The target was a Cyanovirin-N domain-containing protein from Sordariomycetes.

Target sequence: MHFTTTLASLVLLGSSTISGVEAKCFTSGITWPGGLHVFVAEVERECRCGAFAGTFRPGEVKYKCIQYGSGTKMEYSITNKNTRDSFDLQDEHCIGGLSDEIRGCSRGGSSEKSGWVFTSDPNEGRC

Starting nanobody, numbered sequentially along the chain: QLQLVESGGGLVQAGGSLRLSCTASGSVYSMGWFRQGPGKEREFVASIDISTGTTYYVDSVKGRFTISRDNAKNTLYLQMNSLKSEDTAVYYCAAKADNPADNRYHWGKGTRVTVSS

Modelled complex:
């Protein structure tokens, strides 16, 4: 229902352009350490029934760190930029927002879309 | 390279207070606190938008915790009052650097808070 979300609200922003993605790619850091489908799949799981499911309070950031091997970690986060209202983020927007940073940014990225900030960031180290 | 250093954690009895500090080594546009309790995922606690001063809190800490900033010292504070055993966690400072080319989250090492009953 809401999101940011009522579709009418998104229609004002999202449906008038499909390009929607204004990914801001990081210019430093490591690259994704394997096939991108691995990282898109884990984002999908976290959006549907994991760390990013449910309600985001005003300004709330939800965060998930996922280990890849012994020396690489994937850091994902989503911020509700609305200053007053809580929203549920629809699964398709959650998945799309995080996966656009994966597919569009070889070193990860952080982009604002329709009042949400999506960050997908491969880093050295452990969670 | 933005670095964040937390301090102020410790052992406190339920009902007591602690003040956490986090100093950033460079320019930031938002800062916040997260925490990770035993066996739990890291969760959002509070944040402040540096440019507007707007603050945000998770419901479980509203009215008890206050986030604030000292611009001159580039330091973020979390005043924690009326502490409960459920507040026991490692508290992490997080910030986004004020650098459009590398606008990613940075994390401190954490400071442990233990609330005893």

Nothing here was measured; every structure and outcome is a computed prediction.

Following S47M+A101S+D102F+Y105H, the complex was predicted to be far less stable. In the starting nanobody, Ala101 formed a backbone-to-backbone hydrogen bond with target Thr27 and Tyr105 rested against target Val61, while Ser47 and Asp102 only grazed the surface. The variant could not be placed reliably, so the damage could not be traced to any one mutation.

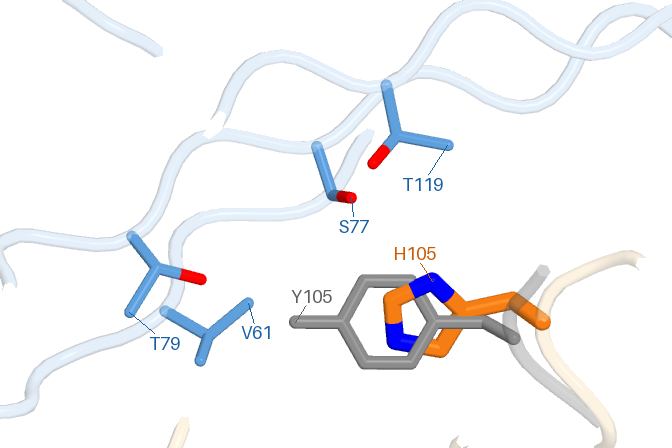
Y105H overlaid on the starting pose near target Val61 and Ser77, with the old side chain gray, the new one orange and target residues blue. Each close-up shows one of several predicted models, with close polar atoms joined by dashes; only those that persist from model to model count as bonds in the text.

The predicted consequence of S47Y+Y56F+R104W+Y105W was greatly weakened binding, with no dependable pose. Binder Arg104 had lain against target Phe26, formed a salt bridge with Asp121 and hydrogen-bonded to the backbones of Ser28 and Arg107. Tryptophan offers a broad packing surface but no positive charge, which may have been part of the problem.

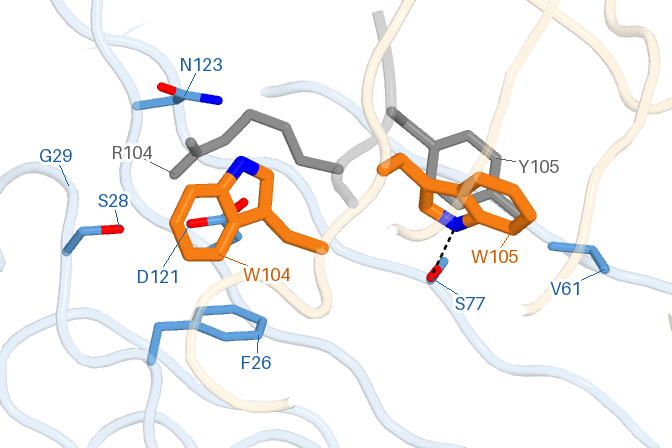
R104W and Y105W with target Phe26, Val61 and Asp121.

The model said Y56I+A101Y+D102F+R104Y severely weakened the interface. Binder Tyr56 gave up the ring that had covered target Pro58, Gly59 and Thr83, and binder position 104 again lost its charge. Three new aromatics may also have crowded one loop, but no clear pose emerged to confirm it.

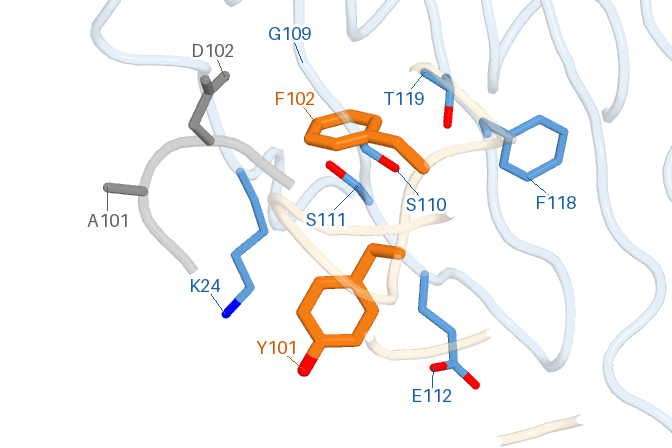
A101Y and D102F superimposed on the starting pose, near target Lys24, Ser110 and Phe118.

After Y29S+T54V, the computed complex was more stable, and this variant became the current lead. Neither position touched the target consistently, before or after. Elsewhere, the backbone of binder Asn103 gained a hydrogen bond to target Ser110, while binder Ala101 lost one to target Thr27. The contacts do not readily explain the gain.

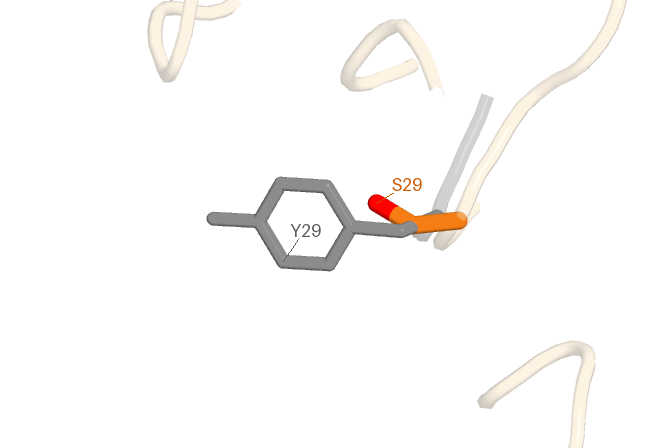
Y29S, with no target residue near enough to draw.

The expected result of D102W+N103Y+R104K+Y105M was much weaker binding than the current lead's, and no trustworthy pose. Lysine kept the charge of binder Arg104 but not its flat guanidinium group, which may suit both the ring of target Phe26 and the carboxylate of Asp121. With the neighboring binder residues changing too, that remains an inference.

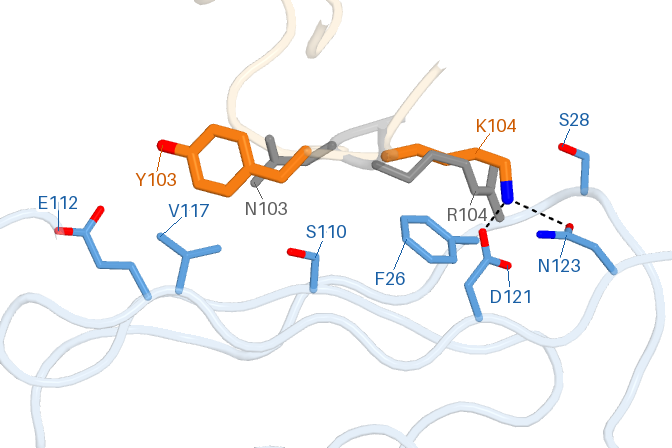
R104K and N103Y beside target Phe26, Ser110 and Asp121.

According to the model, S30L+D102L weakened the interface. Binder position 30 still made no lasting contact, and Leu102 merely brushed target Ser28 where aspartate had brushed Phe26. Target Ser110 traded its hydrogen bond from binder Asn103 to Lys96. The leucines may have added greasy surface without finding anywhere to bury it.

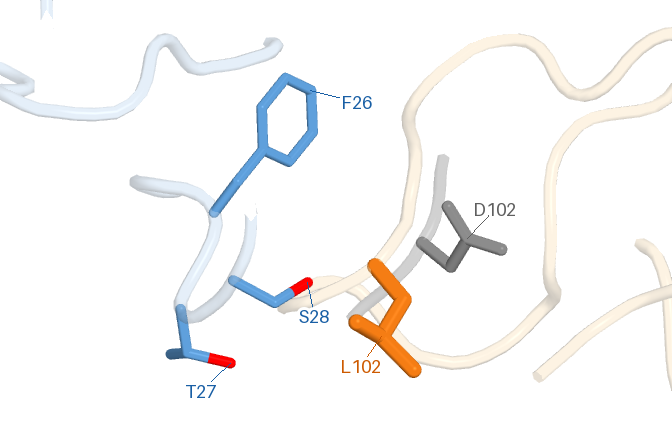
D102L next to target Phe26, Thr27 and Ser28.

With S47K+D102G+N103D+R104Y, the complex was predicted to be much less stable, and its arrangement was uncertain. Replacing binder Arg104 removed the salt-bridge partner of target Asp121, and glycine could have loosened the surrounding loop. Neither effect was tested separately.

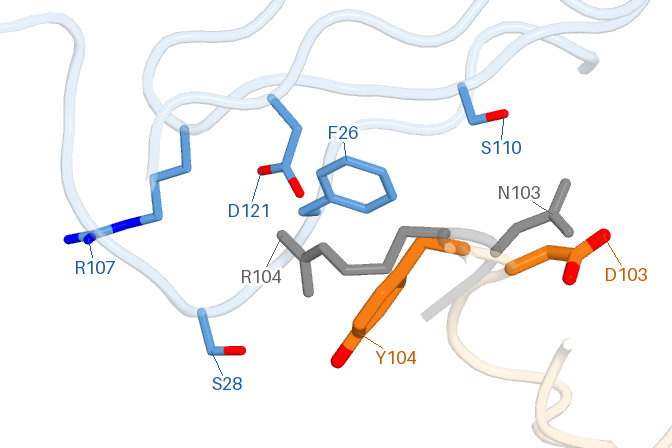
R104Y and N103D laid onto the lead's pose, with target Phe26, Ser110 and Asp121.

The modelled consequence of S30L+A97P+D98T+N103A was greatly strengthened binding, and all four mutations entered the current lead. Binder Leu30 now lightly touched target Val61. Binder position 103 lost its backbone hydrogen bond to target Ser110, with alanine just reaching Phe26, Ser110 and Thr119. Binder Pro97 and Thr98 had no regular contacts, though proline restricts the backbone and may have helped shape the loop.

The wider interface shifted too. Binder Phe34 moved from target Val61 to Tyr63, binder Asp49 gained a salt bridge with target Lys81, and binder Val54 settled against target Thr83. Binder Arg42 and Phe44 stopped packing against target Tyr63 and Glu60, respectively. This suggests an adjusted fit for which no single mutation can take credit.

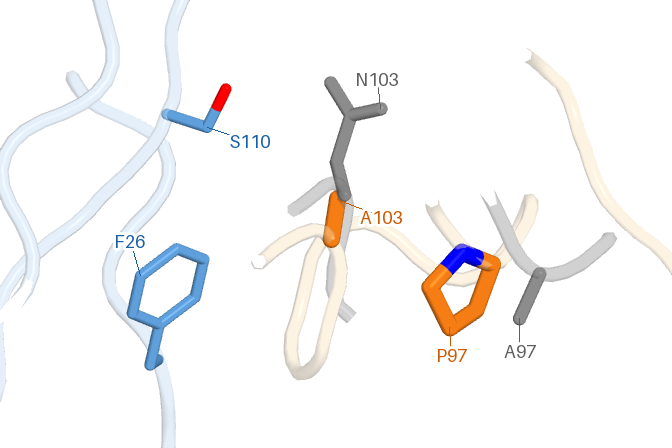
N103A and A97P, with target Phe26 and Ser110.

The model indicated that Y56K+K96R+A103L+Y105N badly weakened the interface. In the current lead, binder Tyr56 lay across target Arg57, Gly59 and Glu60, hydrogen-bonding to the glutamate. Binder Lys96 hydrogen-bonded to target Ser110 and Thr119, and binder Tyr105 leaned on target Tyr63 and Ser77. Removing both rings while enlarging the other side chains may explain why no convincing pose remained.

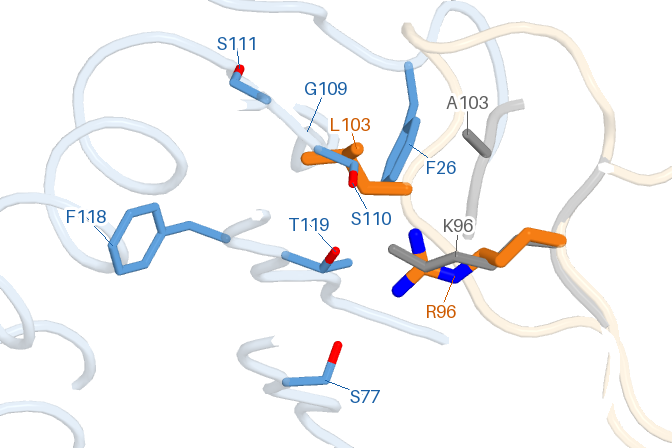
K96R and A103L overlaid on the lead's pose, near target Phe26, Ser110 and Thr119.

Following Y56S+A101I, the modelled complex was far less stable. Binder Ser56 touched target Gly59 and bonded to the backbone of Pro58, but lacked tyrosine's contacts with Arg57 and Glu60. Binder Ile101 still met target Thr27, without the backbone pairing. Binder Tyr105 also slipped off target Tyr63, and new contacts from binder Arg42 and Arg104 apparently could not compensate.

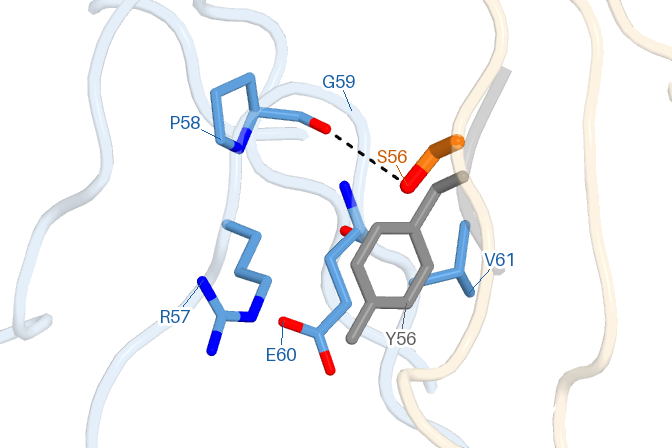
Y56S along target Arg57, Pro58, Gly59 and Glu60.

The computed effect of V28T+D49L+T98P+D102L was sharply weakened binding. Binder position 49 exchanged its salt bridge with target Lys81 for glancing contacts, Leu102 only skimmed the target, and positions 28 and 98 made no persistent contact. Binder Leu30 packed more fully against target Val61, but binder Ala101 lost both its backbone pairing and its packing with target Thr27. The losses at Lys81 and Thr27 could both have mattered.

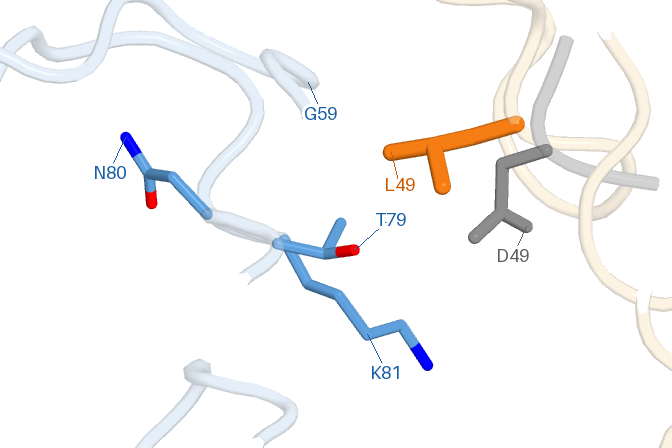
D49L near target Gly59, Thr79, Asn80 and Lys81.

In the model, L30D+A103L greatly weakened the interface, leaving no reliable pose. Binder Asp30 put a charge where leucine had touched the target's nonpolar Val61, and binder Leu103 added bulk where alanine had sat near target Phe26, Ser110 and Thr119. Either a poorly hydrated charge or crowding would be a plausible cause.

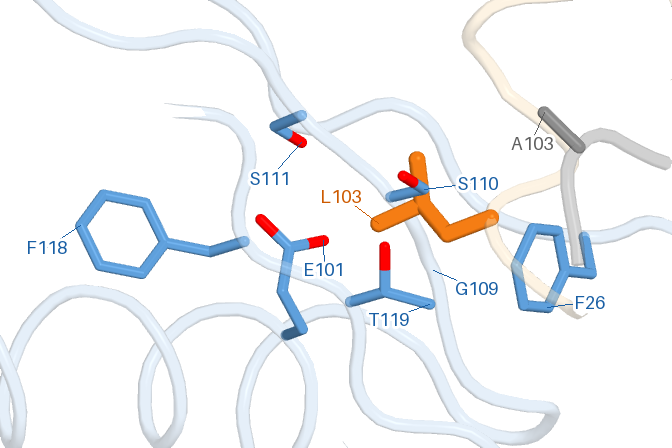
A103L superimposed on the lead's pose, among target Phe26, Ser110, Phe118 and Thr119.

After L30D+D102W+A103S+R104L, the complex was expected to be far less stable, and the nanobody's position was again unresolved. This round repeated the aspartate at binder position 30 and replaced Arg104 with leucine, whose side chain can neither pair with target Asp121 nor donate hydrogen bonds to the target backbone.

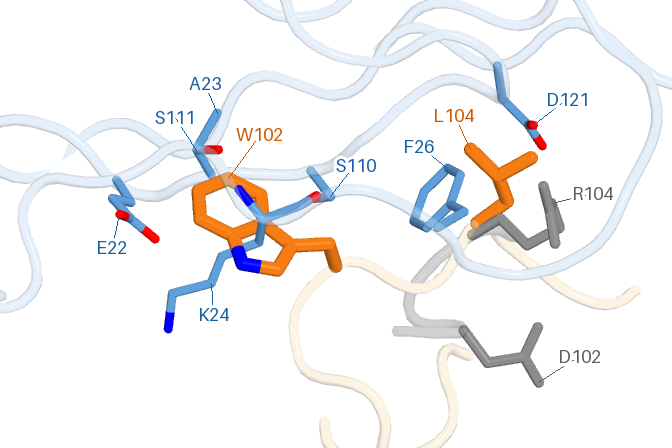
R104L and D102W placed on the lead's pose, with target Lys24, Phe26 and Asp121.

The predicted consequence of Y56I+K96W was much weaker binding, without a credible pose. Isoleucine lacks the hydroxyl that binder Tyr56 could offer target Glu60. Tryptophan is likewise an unlikely substitute for the slender, amine-tipped binder Lys96, which had reached target Ser110 and Thr119.

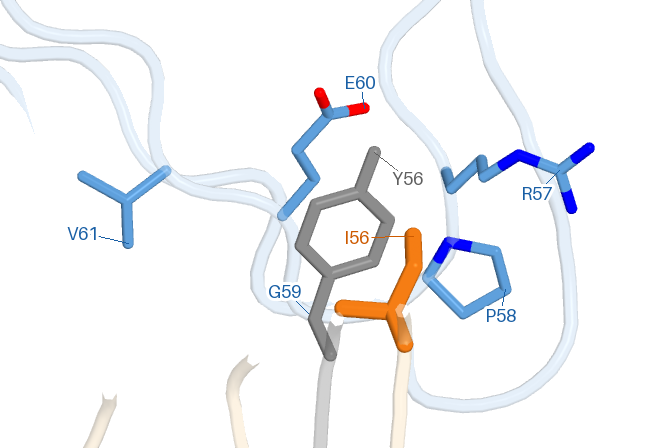
Y56I beside target Arg57, Gly59 and Glu60.

The model said D49L+S51D strengthened the interface, and the pair joined the current lead. Binder Asp51 took over the salt bridge with target Lys81, which serine had hardly touched, while binder Leu49 packed against that same lysine. Binder Tyr105 also gained a hydrogen bond to target Ser77. Lysine has a hydrocarbon stem and a charged tip, so this pair plausibly served both parts. The earlier variant with D49L had supplied no replacement charge, although its other mutations cloud the comparison.

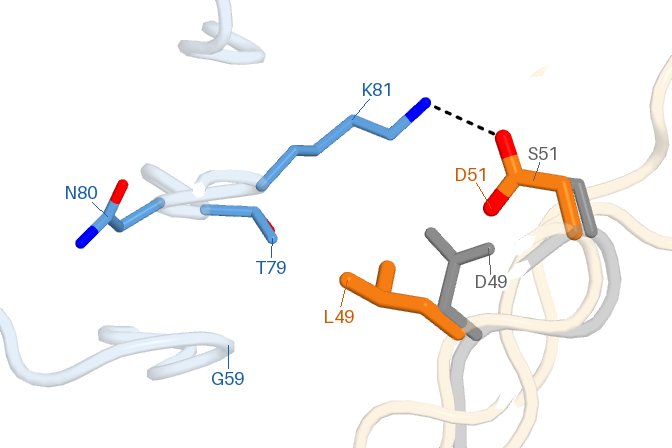
D49L and S51D with target Thr79, Asn80 and Lys81.

Following T52S+N99D+A101G+D102Q, the complex was predicted to be about equally stable, so the current lead was kept. Binder Gly101 preserved the backbone pairing with target Thr27 and traded alanine's packing for another hydrogen bond, and binder Gln102 bonded to the same threonine. Binder Ser52 still grazed target Thr83, and position 99 remained without a steady partner. Extra hydrogen bonds brought no clear gain, perhaps because they only replaced bonds to water.

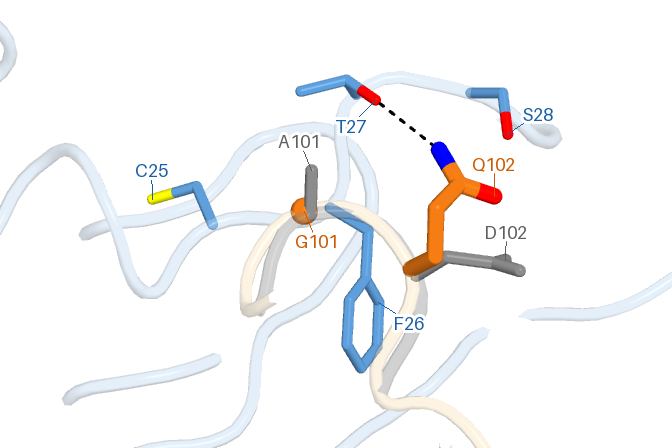
A101G and D102Q near target Phe26, Thr27 and Ser28.

The best design carried Y29S+S30L+D49L+S51D+T54V+A97P+D98T+N103A and was predicted to bind far better than the start, with a confidently modelled interface.

Final sequence: QLQLVESGGGLVQAGGSLRLSCTASGSVSLMGWFRQGPGKEREFVASILIDTGVTYYVDSVKGRFTISRDNAKNTLYLQMNSLKSEDTAVYYCAAKPTNPADARYHWGKGTRVTVSS

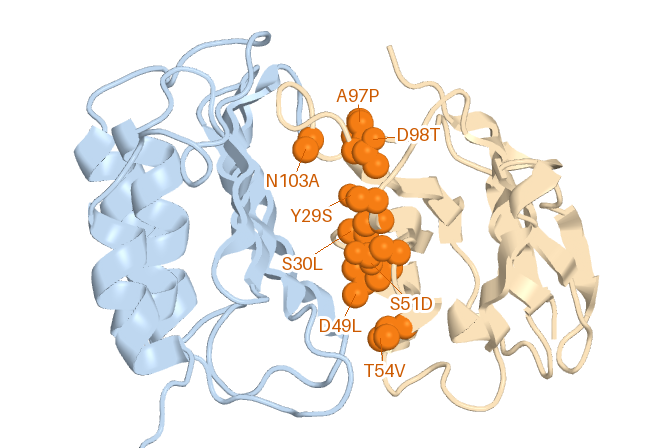
The whole final complex, with the target pale blue, the binder pale orange and side chains that differ from the start as orange spheres.

Against this target, the predictions favor keeping binder Arg104 for target Phe26, Asp121 and the nearby backbone, and binder Lys96 for target Ser110 and Thr119. They also favor binder Tyr56 across target Arg57, Gly59 and Glu60, and binder Tyr105 on target Tyr63 and Ser77. Every variant replacing one of these fared far worse, though always alongside other mutations. Binder Leu30 and the untested Phe34, Phe44 and Trp107 supplied nonpolar cover for the target strand bearing Val61 and Tyr63.

The preferred design also met target Lys81 with a leucine at binder position 49 and an acid at 51, and target Thr83 with a valine at 54. Small residues seem to suit the binder's long loop: alanine or glycine at 101, preserving the backbone pairing with target Thr27, and alanine at 103, which arrived with Pro97 and Thr98. With the same caution about combined mutations, the predictions discourage bulk at binder positions 101 and 103, large hydrophobic side chains at 102, a negative charge at 30, and leaving target Lys81 without an acidic partner.